The target was a DUF1876 domain-containing protein from Streptomyces, possibly a single domain of it. Its site comprised several strands and their adjoining loops, with exposed hydrophobic side chains among charged ones.

Target sequence: MGMQMKTTDDPLLVEIHDESGLIGSLFYVSRDEDDPDDTDEGWTAELRGFAYGVSRSTDYHPTATEAFAAARSLYDELLAVRRTAERFHRDQPIRTISTPMGGQPR

The binder was an antibody Fv with a heavy chain (HC) and a light chain (LC).

Starting sequences: VH: QVQLVQSGAEVKKPGSSVKVSCKASGYSNKAYLISWVRQAPGQGLEWIGGISVMIDFINYNAKFQGRVTITVDKSTTTAYMELSSLRSEDTAVYFCARSEPLGRYYNKNVWGQGTTVTVSS VL: DIQMTQSPSSLSASVGDRVTITCKASQSIYSDLAWYQQKPGKAPKFLIYAASSLKSGVPDRFSGSGSGTDFTLTISSLQPEDFATYFCQQQNSVPFTFGQGTKLEIK

In silico complex, binder last:
């Protein structure tokens, strides 16, 4: 229940799953050596945005464990926003509709 | 730092298709979203769809579902938007935009120069 | 779809004036709002994300405020380069709809 890491053949890429299946990736970002002002380096996570339809990401962290903890906090935030939106619409029944092509869950 | 360069203007007949390219220059292995937005002459902006490139997660505006296809060639860092069954109402400037997710927000929003598509008989 | 309504549709003002543009969402978008500036023949220029966070390089005479459904863009002292069309965009849920725009013209 909740978020789980699943390793891949790439030691710098870890899948993130929940009960619905694959929801994101945890991966290492290298600094752009051609840009001396780029300090973005470390482990980060990108999660699917659930009802938003696009992804959200964490900051960079020195270790995968720290990045995963940040991903868990982001996941909880995304769920809390989704639950608040659903409460604003609770007076009207919400139907779950399968979208056959290119669509996203509502 | 990242710049987006789009393909040139197109003149099309009704019923045909158009495929617009959006090439990113500059290195990045960060998470990012490529969005497509259009603007008809003298009109506002309309979001067509987007792709979260790192995880291949695509969303379309339902208005365009079935007529639009968004793809990315990661080897050339080029995004594409193909719109089929063109009508005169599809005459617009088509923009690509790149943004980086940070938490629940998007920042570092960069736009291509736009591609004019004219649909006329 | 979340509807975004801007006011006013157009506005005439002079250099040095304080200008306020509003944007209203048809449902709560929390603070998931961006502001853009667009000049004729150009792509939109990103100004503000998260309702109030200024993009690096944007002059501090620009400010954004609001949360939930009601949002405001303020330009505290207009400069000649600020005459343009301004758009809000909700980034809460797809489709990421835009307001219809506010054209700011020199008086």
């Amino acid at each position: 229940m909740g978020m789980q890491m699943k390793t891949t053949d790439d030691p710098l890429l870890v899948e993130i799953h929940d009960e619905s299946g694959l929801i994101g990736s945890l991966f290492y970002v290298s600094r752009d050596e051609d840009d001396p002002d780029d300090t973005d380096e470390g482990w980060t996570a990108e999660l699917r945005g659930f009802a938003y339809g696009v992804s959200r990401s964490t900051d960079y962290h020195p270790t995968a464990t720290e990045a995963f903890a940040a991903a868990r906090s982001l996941y909880d935030e995304l769920l809390a926003v989704r639950r608040t939106a659903e409460r604003f619409h609770r007076d009207q029944p919400i139907r779950t509709i399968s979208t056959p092509m290119g669509g996203q869950p509502r | 730092q990242v710049q987006l360069v789009q393909s040139g203007a197109e003149v099309k007949k009704p019923g045909s298709s158009v495929k617009v390219s959006c090439k990113a220059s500059g290195y990045s292995n960060k998470a990012y979203l490529i969005s497509w937005v259009r603007q008809a002459p003298g009109q506002g902006l309309e979001w067509i769809g987007g792709i979260s490139v790192m995880i291949d997660f695509i969303n379309y505006n339902a208005k365009f579902q079935g007529r639009v296809t968004i793809t990315v060639d990661k080897s050339t860092t080029t995004a594409y938007m193909e719109l089929s069954s063109l009508r005169s109402e599809d005459t617009a400037v088509y923009f690509c935009a790149r943004s980086e997710p940070l938490g629940r927000y998007y920042n570092k929003n960069v736009w291509g120069q736009g591609t004019t598509v004219t649909v006329s008989s | 779809d979340i509807q975004m309504t801007q006011s006013p549709s157009s506005l005439s003002a002079s250099v040095g004036d304080r200008v306020t543009i509003t944007c209203k969402a048809s449902q709560s978008i929390y603070s998931d709002l961006a502001w853009y500036q667009q000049k004729p023949g150009k792509a939109p220029k990103f100004l503000i994300y998260a309702a109030s966070s200024l993009k690096s390089g944007v002059p501090d005479r620009f400010s954004g405020s609001g949360s939930g459904t009601d949002f405001t863009l303020t330009i505290s002292s207009l400069q000649p380069e600020d005459f343009a069309t301004y758009f809000c965009q909700q980034q809460n849920s797809v489709p990421f709809t835009f307001g219809q725009g506010t054209k700011l013209e020199i008086k």

Numbering runs sequentially along each chain, and residues without an HC or LC label belong to the target. All structures and binding effects described here were computed rather than measured.

At the start, the first HC binding loop met Phe27, Val29, Asp38 and Asp40. The second lay across Phe27, Glu46, Arg48 and Gly53 to Ser55, while the third reached Val54 and Ser57. The third LC loop covered Tyr52 to Val54. Each candidate was made from the best design so far and ranked against it.

## Candidate 1: HC p.Ile55Trp

HC Ile55, which rested against Glu46 and Arg48, became tryptophan. Predicted affinity declined from that of the starting design, which was retained. The variant could not be placed on the target with confidence, so its contacts were unknown, but the indole may have been too bulky for this position.

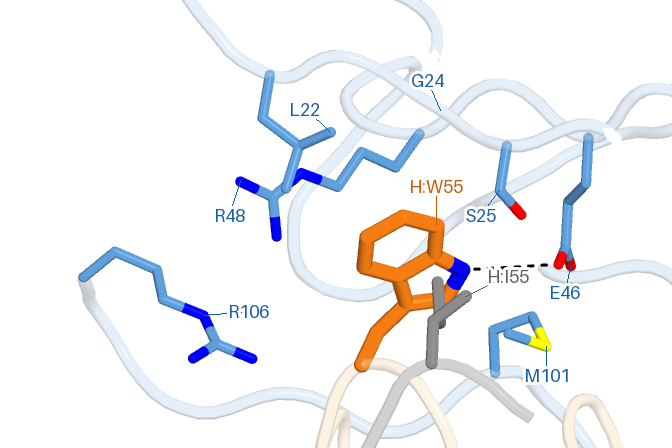
HC p.Ile55Trp near Gly24, Ser25, Glu46 and Arg48, with the old side chain gray, the new one orange and target residues blue. Here and below, any dashes link polar atoms that lie close in one sampled model; the text counts only contacts that most of the models share.

## Candidate 2: HC p.Leu102Arg

Arginine replaced HC Leu102, a third-loop residue that only grazed Ser57, Thr58 and Asp59. Given this change, predicted binding rose, and the candidate became the best design so far. HC Arg102 formed salt bridges with Asp40 and Asp59, the binder shifted, and LC Asn92 gained a backbone hydrogen bond to Arg56. The long, cationic side chain probably exploited carboxylates with which leucine could not pair.

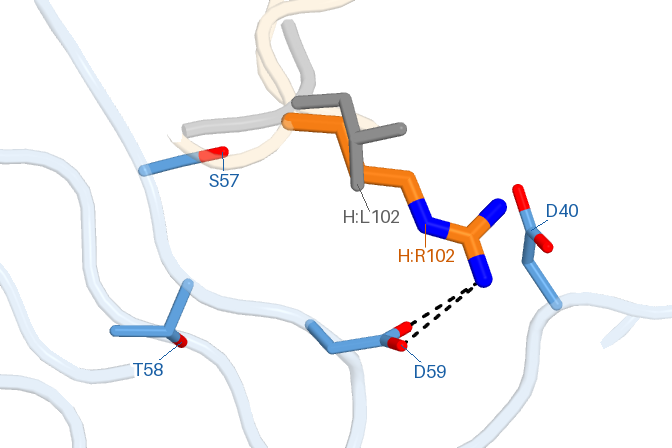
HC p.Leu102Arg with Asp40, Ser57, Thr58 and Asp59.

## Candidate 3: HC p.Tyr106Asn

HC Tyr106 in the third loop lay against Val54 and hydrogen-bonded to the Ser55 backbone. Carrying asparagine there, the binder was impaired in predicted binding, and tyrosine stayed. HC Asn106 made no lasting contact, the pose moved, and LC Gln91 and LC Asn92 lost backbone hydrogen bonds to Arg56. Asparagine could hydrogen-bond in principle, but likely lacked the ring's reach and packing surface.

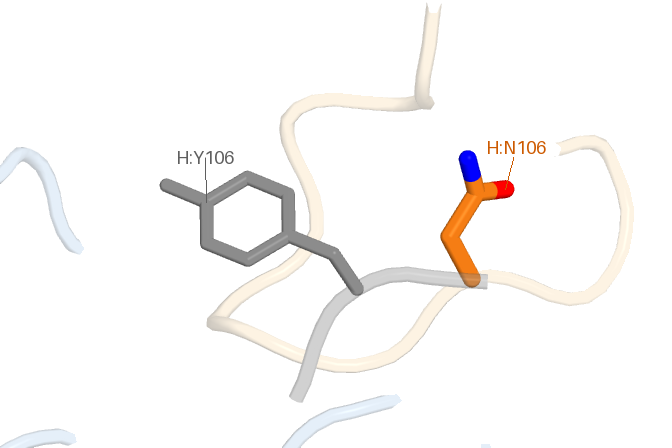
HC p.Tyr106Asn, with the earlier binder overlaid on the new pose and no target residue near enough to draw.

## Candidate 4: HC p.Ile55Tyr and HC p.Tyr106Asn

The same replacement of HC Tyr106, the partner of Val54 and Ser55, was combined with tyrosine in place of HC Ile55, which by then touched Glu46, Arg48, Ile94 and Ile97. With both changes, affinity was expected to fall steeply, and neither was kept. No reliable pose emerged. Since the asparagine alone had cost less, the aromatic ring at HC position 55 probably added to the loss.

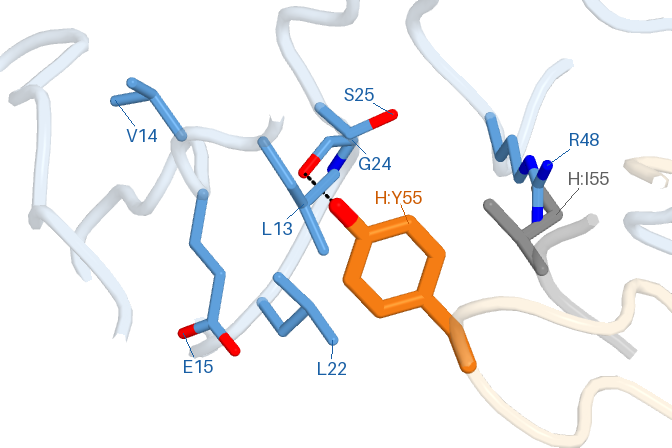
HC p.Ile55Tyr with Leu13, Leu22, Gly24, Ser25 and Arg48.

## Candidate 5: HC p.Lys30Leu and HC p.Asn59Ser

Leucine replaced HC Lys30, which lay on Val29 and Asp40 and formed salt bridges with Asp38 and Asp40. Serine replaced HC Asn59, which touched Gly53 and hydrogen-bonded to its backbone and to His89. The pair seemed to hurt modelled binding badly and was set aside.

HC Leu30 held no stable contact, and HC Ser59 merely brushed Val54 and Arg95. In the altered pose, HC Ser52 switched its hydrogen bond from Ser55 to Glu46, while HC Ala31 and HC Tyr106 lost packing. Both the missing charge and the shorter polar side chain may have contributed.

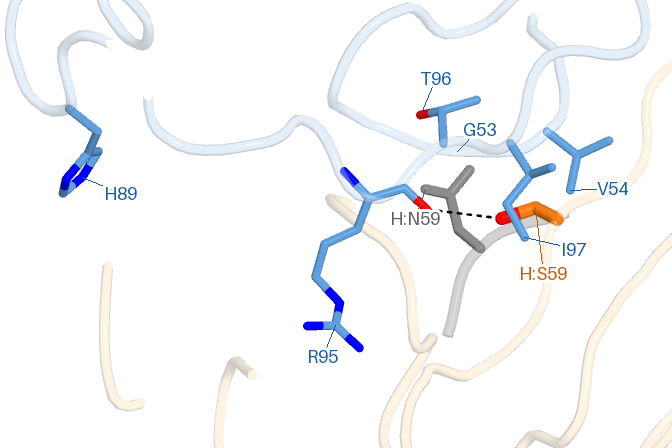
HC p.Asn59Ser with Gly53, Val54, His89 and Arg95.

## Candidate 6: LC p.Asn92Glu

LC Asn92, which leaned on Tyr52 and made a backbone hydrogen bond to Arg56, became glutamate. Relative to the best design so far, the computed interaction was neither stronger nor weaker, and the change was not adopted. Both contacts persisted, plausibly because a main-chain bond depends little on the side chain.

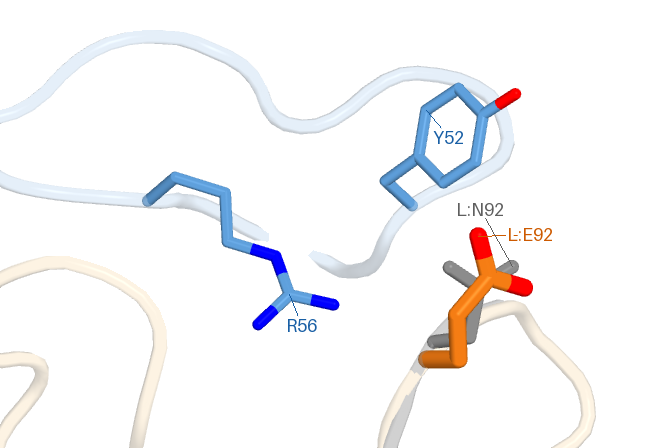
LC p.Asn92Glu with Tyr52 and Arg56.

## Candidate 7: HC p.Ser52Arg

HC Ser52 in the second loop, hydrogen-bonded to Ser55, became arginine. Predicted affinity showed a large decline, so serine remained. The binder's placement was uncertain. Although arginine might have paired with nearby Glu46, it probably needed more room than the position offered.

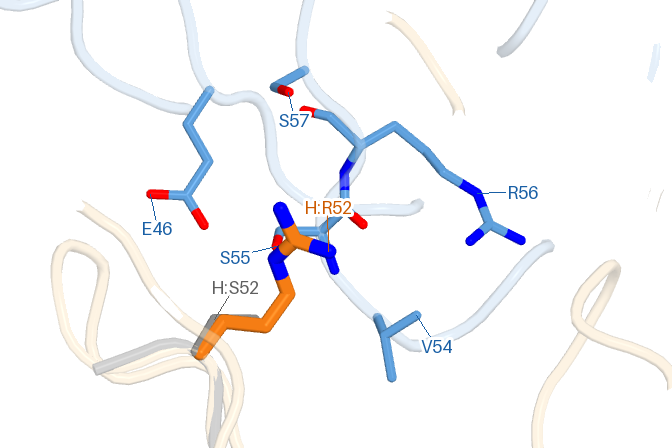
HC p.Ser52Arg overlaid on the earlier design's pose, with Glu46 and Val54 to Ser57.

## Candidate 8: HC p.Tyr106Val

Valine replaced HC Tyr106 at its contact with Val54 and the Ser55 backbone. Modelled binding dropped sharply, and the change was discarded. HC Val106 only skimmed Arg56, LC Asn92 lost its bond to that residue, and LC Ser93 came away from Tyr52. Taken with the asparagine variant, this suggested that a short side chain, polar or hydrophobic, could not stand in for tyrosine.

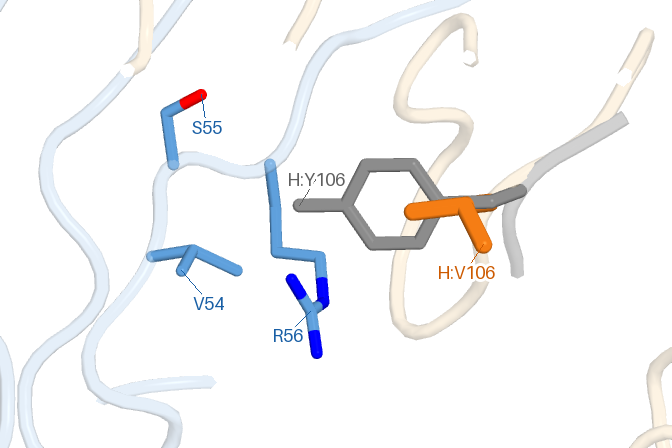
HC p.Tyr106Val with Val54, Ser55 and Arg56.

## Candidate 9: HC p.Tyr27Arg and HC p.Pro101Ala

HC Tyr27, a first-loop residue resting on Pro105, became arginine. HC Pro101, which lay against Arg56 and Ser57 with a backbone hydrogen bond to the latter, became alanine. Carrying both, the binder was improved in predicted binding and became the best design so far.

HC Arg27 scarcely reached Asp34, HC Ala101 only grazed Ser57, and LC Ser93 lost its packing with Tyr52. These contacts did not explain the gain, which could not be assigned to either change alone.

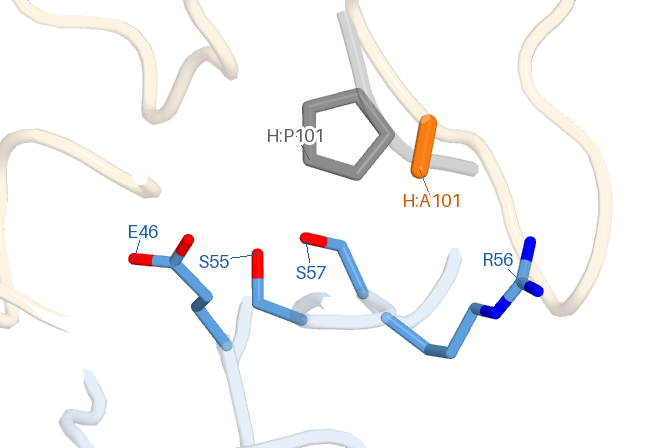
HC p.Pro101Ala with Glu46, Ser55, Arg56 and Ser57.

## Candidate 10: HC p.Ala101Leu

The new HC Ala101, in marginal contact with Ser57, became leucine. With this change, affinity was expected to rise, and it was carried forward. HC Leu101 nestled against Glu46, Ser55, Arg56 and Ser57, probably filling space that alanine had left empty. Even polar residues offer carbon surfaces for such packing.

The binder also shifted. HC Met54 gained a backbone hydrogen bond to Ser25, and HC Ile55 reached Gly24 and Ser25, while HC Leu33 left Val54 and HC Ser52 lost its hydrogen bonding to Ser55.

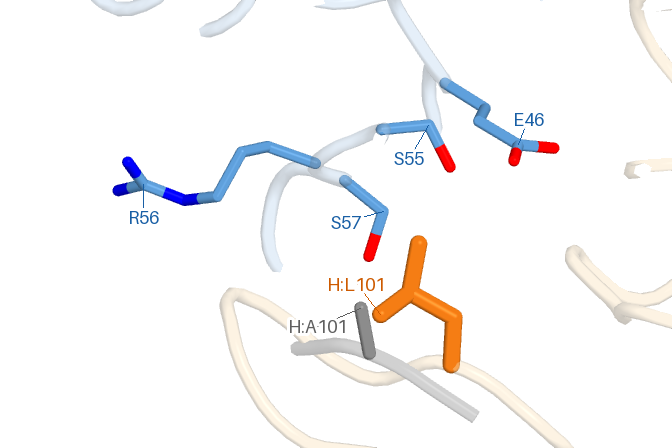
HC p.Ala101Leu with Glu46 and Ser55 to Ser57.

## Candidate 11: HC p.Ile55Tyr and HC p.Phe57Tyr

Tyrosine replaced both HC Ile55, which touched Gly24, Ser25, Glu46 and Arg48, and HC Phe57, which covered Arg48, Gly53 and Val54. The combination appeared to harm computed binding severely and was dropped. No dependable pose was found. Crowding at HC position 55 would fit the earlier aromatic variants, though a cost from the added hydroxyl at HC position 57 could not be excluded.

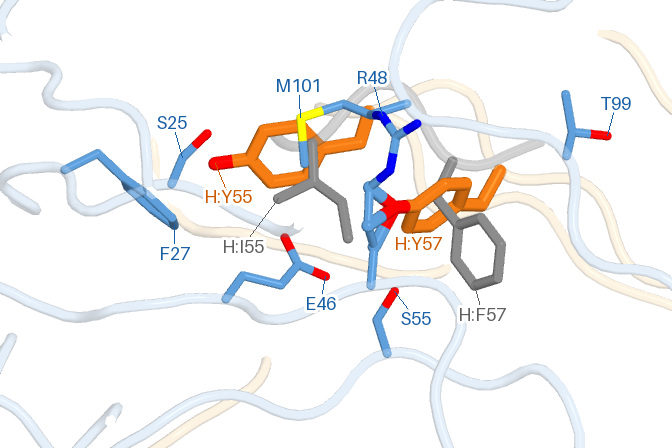
HC p.Ile55Tyr and HC p.Phe57Tyr with Ser25, Phe27, Glu46, Arg48 and Ser55.

## Candidate 12: HC p.Ser52Thr

HC Ser52, by then only lightly touching Glu46 and Ser55, became threonine. Relative to the best design so far, this made the predicted interaction much weaker, and serine was kept. Threonine made the same faint contacts, while HC Lys30 lost its packing against Asp40. That hardly explained so large a loss, although the arginine and threonine results together suggested a tight limit on size.

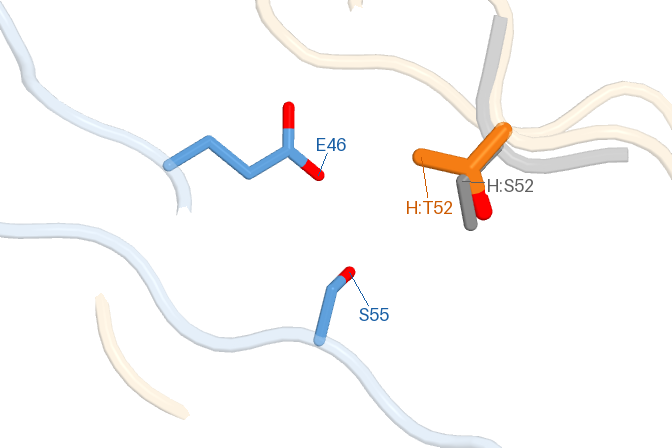
HC p.Ser52Thr with Glu46 and Ser55.

## Candidate 13: HC p.Asn29Leu and HC p.Ile55Pro

Leucine replaced HC Asn29, which brushed Phe27, Tyr28 and Val29, and proline replaced HC Ile55 against Gly24, Ser25, Glu46 and Arg48. Predicted affinity declined greatly, and neither change was retained.

Neither new residue kept a steady hold on the target. As the pose shifted, HC Ala31 moved from Glu46 to Phe27, and HC Lys30 lost both packing and its salt bridge with Asp40. Proline may have distorted the second loop, but its effect was not isolated.

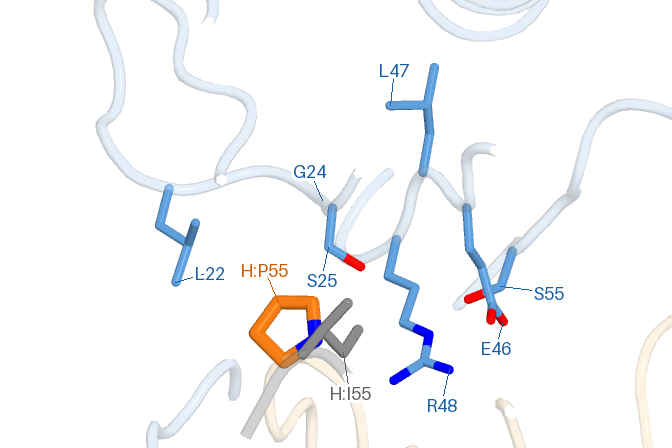
HC p.Ile55Pro with Gly24, Ser25, Glu46 and Arg48.

## Candidate 14: LC p.Gln27Tyr and LC p.Phe96Met

LC Gln27, a first-loop residue without lasting target contact, became tyrosine, and LC Phe96, which sat on Val54, became methionine. Given these changes, modelled binding stayed about level, and the best design so far stood.

LC Tyr27 lay against Thr84 and Phe88 and hydrogen-bonded to the Thr84 backbone, while LC Met96 still covered Val54. The shifted pose added hydrogen bonds to Ser55, Arg56 and Thr58 and eased a like-charge approach between HC Arg104 and Arg56, but HC Phe57 and HC Asn59 lost packing with Gly53. Gains and losses may have cancelled.

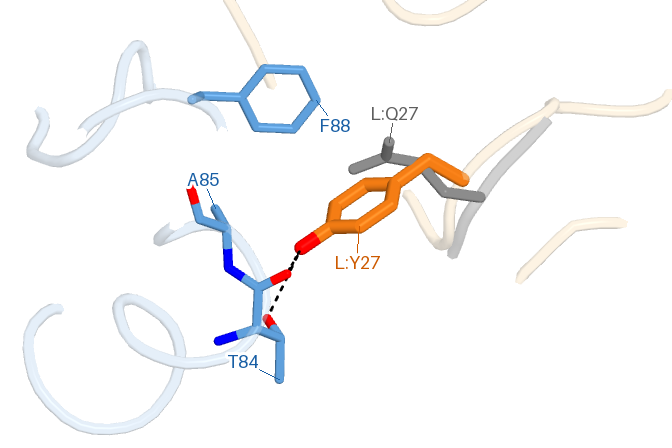
LC p.Gln27Tyr with Thr84, Ala85 and Phe88, the earlier binder overlaid on the new pose.

## Candidate 15: HC p.Phe57Asp

Aspartate replaced HC Phe57, whose ring spanned Arg48, Gly53 and Val54. Carrying it, the binder was impaired in predicted binding, so phenylalanine stayed. HC Asp57 lay against Arg48 and formed a salt bridge with it, but no longer covered Gly53 or Val54. HC Lys30 and HC Asn59 also lost packing, with Asp40 and Gly53 respectively. The ion pair apparently did not repay the loss of broad nonpolar contact.

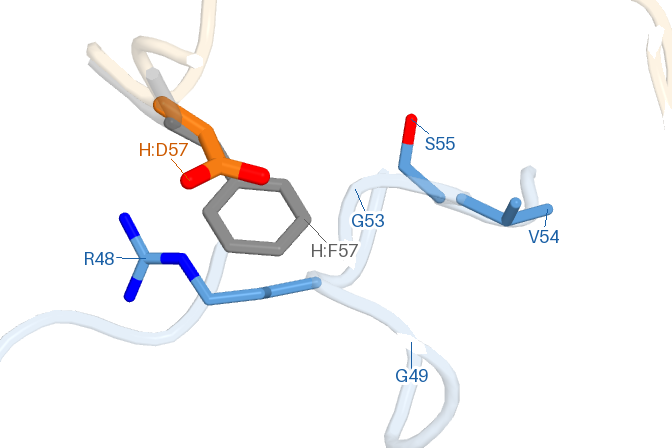
HC p.Phe57Asp with Arg48, Gly53 and Val54.

## Candidate 16: HC p.Met54Asn

HC Met54, which rested on Phe27 and made a backbone hydrogen bond to Ser25, became asparagine. Affinity was expected to fall as a result, and methionine was retained. Both contacts survived, so they gave no clear explanation. A short polar amide was perhaps a poorer partner for the aromatic ring than a flexible thioether.

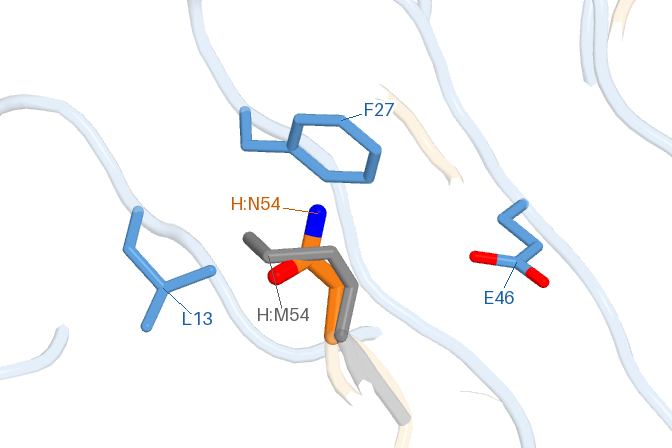
HC p.Met54Asn with Leu13, Phe27 and Glu46.

## Candidate 17: LC p.Gln91Tyr

LC Gln91 in the third loop, just within reach of Val54, became tyrosine. The change seemed to hurt predicted binding and was not kept. Tyrosine touched Val54 just as faintly, and the pose shifted. The contacts left the cause unclear, though the ring may have disturbed neighbouring loops.

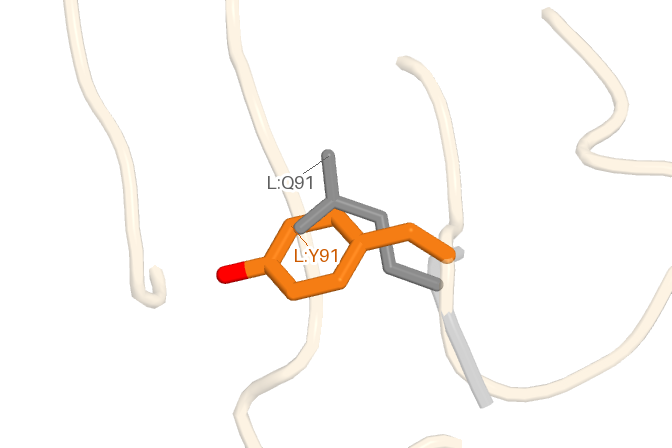
LC p.Gln91Tyr, with no target residue near enough to draw.

## The resulting design

Candidate 10 was the best overall, with predicted binding far better than at the start and a confidently modelled interface. Its net changes were HC p.Tyr27Arg, HC p.Pro101Leu and HC p.Leu102Arg.

Final sequences: VH: QVQLVQSGAEVKKPGSSVKVSCKASGRSNKAYLISWVRQAPGQGLEWIGGISVMIDFINYNAKFQGRVTITVDKSTTTAYMELSSLRSEDTAVYFCARSELRGRYYNKNVWGQGTTVTVSS VL: DIQMTQSPSSLSASVGDRVTITCKASQSIYSDLAWYQQKPGKAPKFLIYAASSLKSGVPDRFSGSGSGTDFTLTISSLQPEDFATYFCQQQNSVPFTFGQGTKLEIK

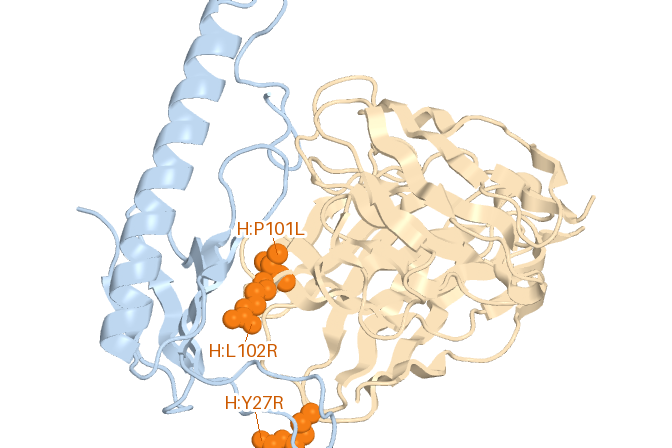
The whole final complex, with the target pale blue, the binder pale orange and side chains that differ from the start as orange spheres.

The predictions favored positive side chains facing the target's acidic loops. HC Arg102 paired with Asp40 and Asp59, HC Lys30 with Asp38 and Asp40, and HC Lys108 with Asp38, although only the arginine was tested alone.

Across the strands and the neighbouring loop, they favored closely fitted hydrophobic side chains: HC Leu101 against Glu46 and Ser55 to Ser57, HC Met54 on Phe27, HC Ile55 among Gly24, Ser25, Glu46 and Arg48, and HC Phe57 over Arg48, Gly53 and Val54. Main-chain hydrogen bonds joined HC Gly103 to Ser57 and LC Val94 to Tyr52. A small serine at HC position 52 and tyrosine at HC position 106 were also preferred, though neither was a prominent contact in the final model.

The predictions argued against enlarging HC Ser52, shortening HC Tyr106, putting short polar residues at HC positions 54 or 57, or adding aromatic bulk at HC position 55 or LC position 91. A new salt bridge was favored where it replaced marginal contact, and disfavored where it displaced broad packing.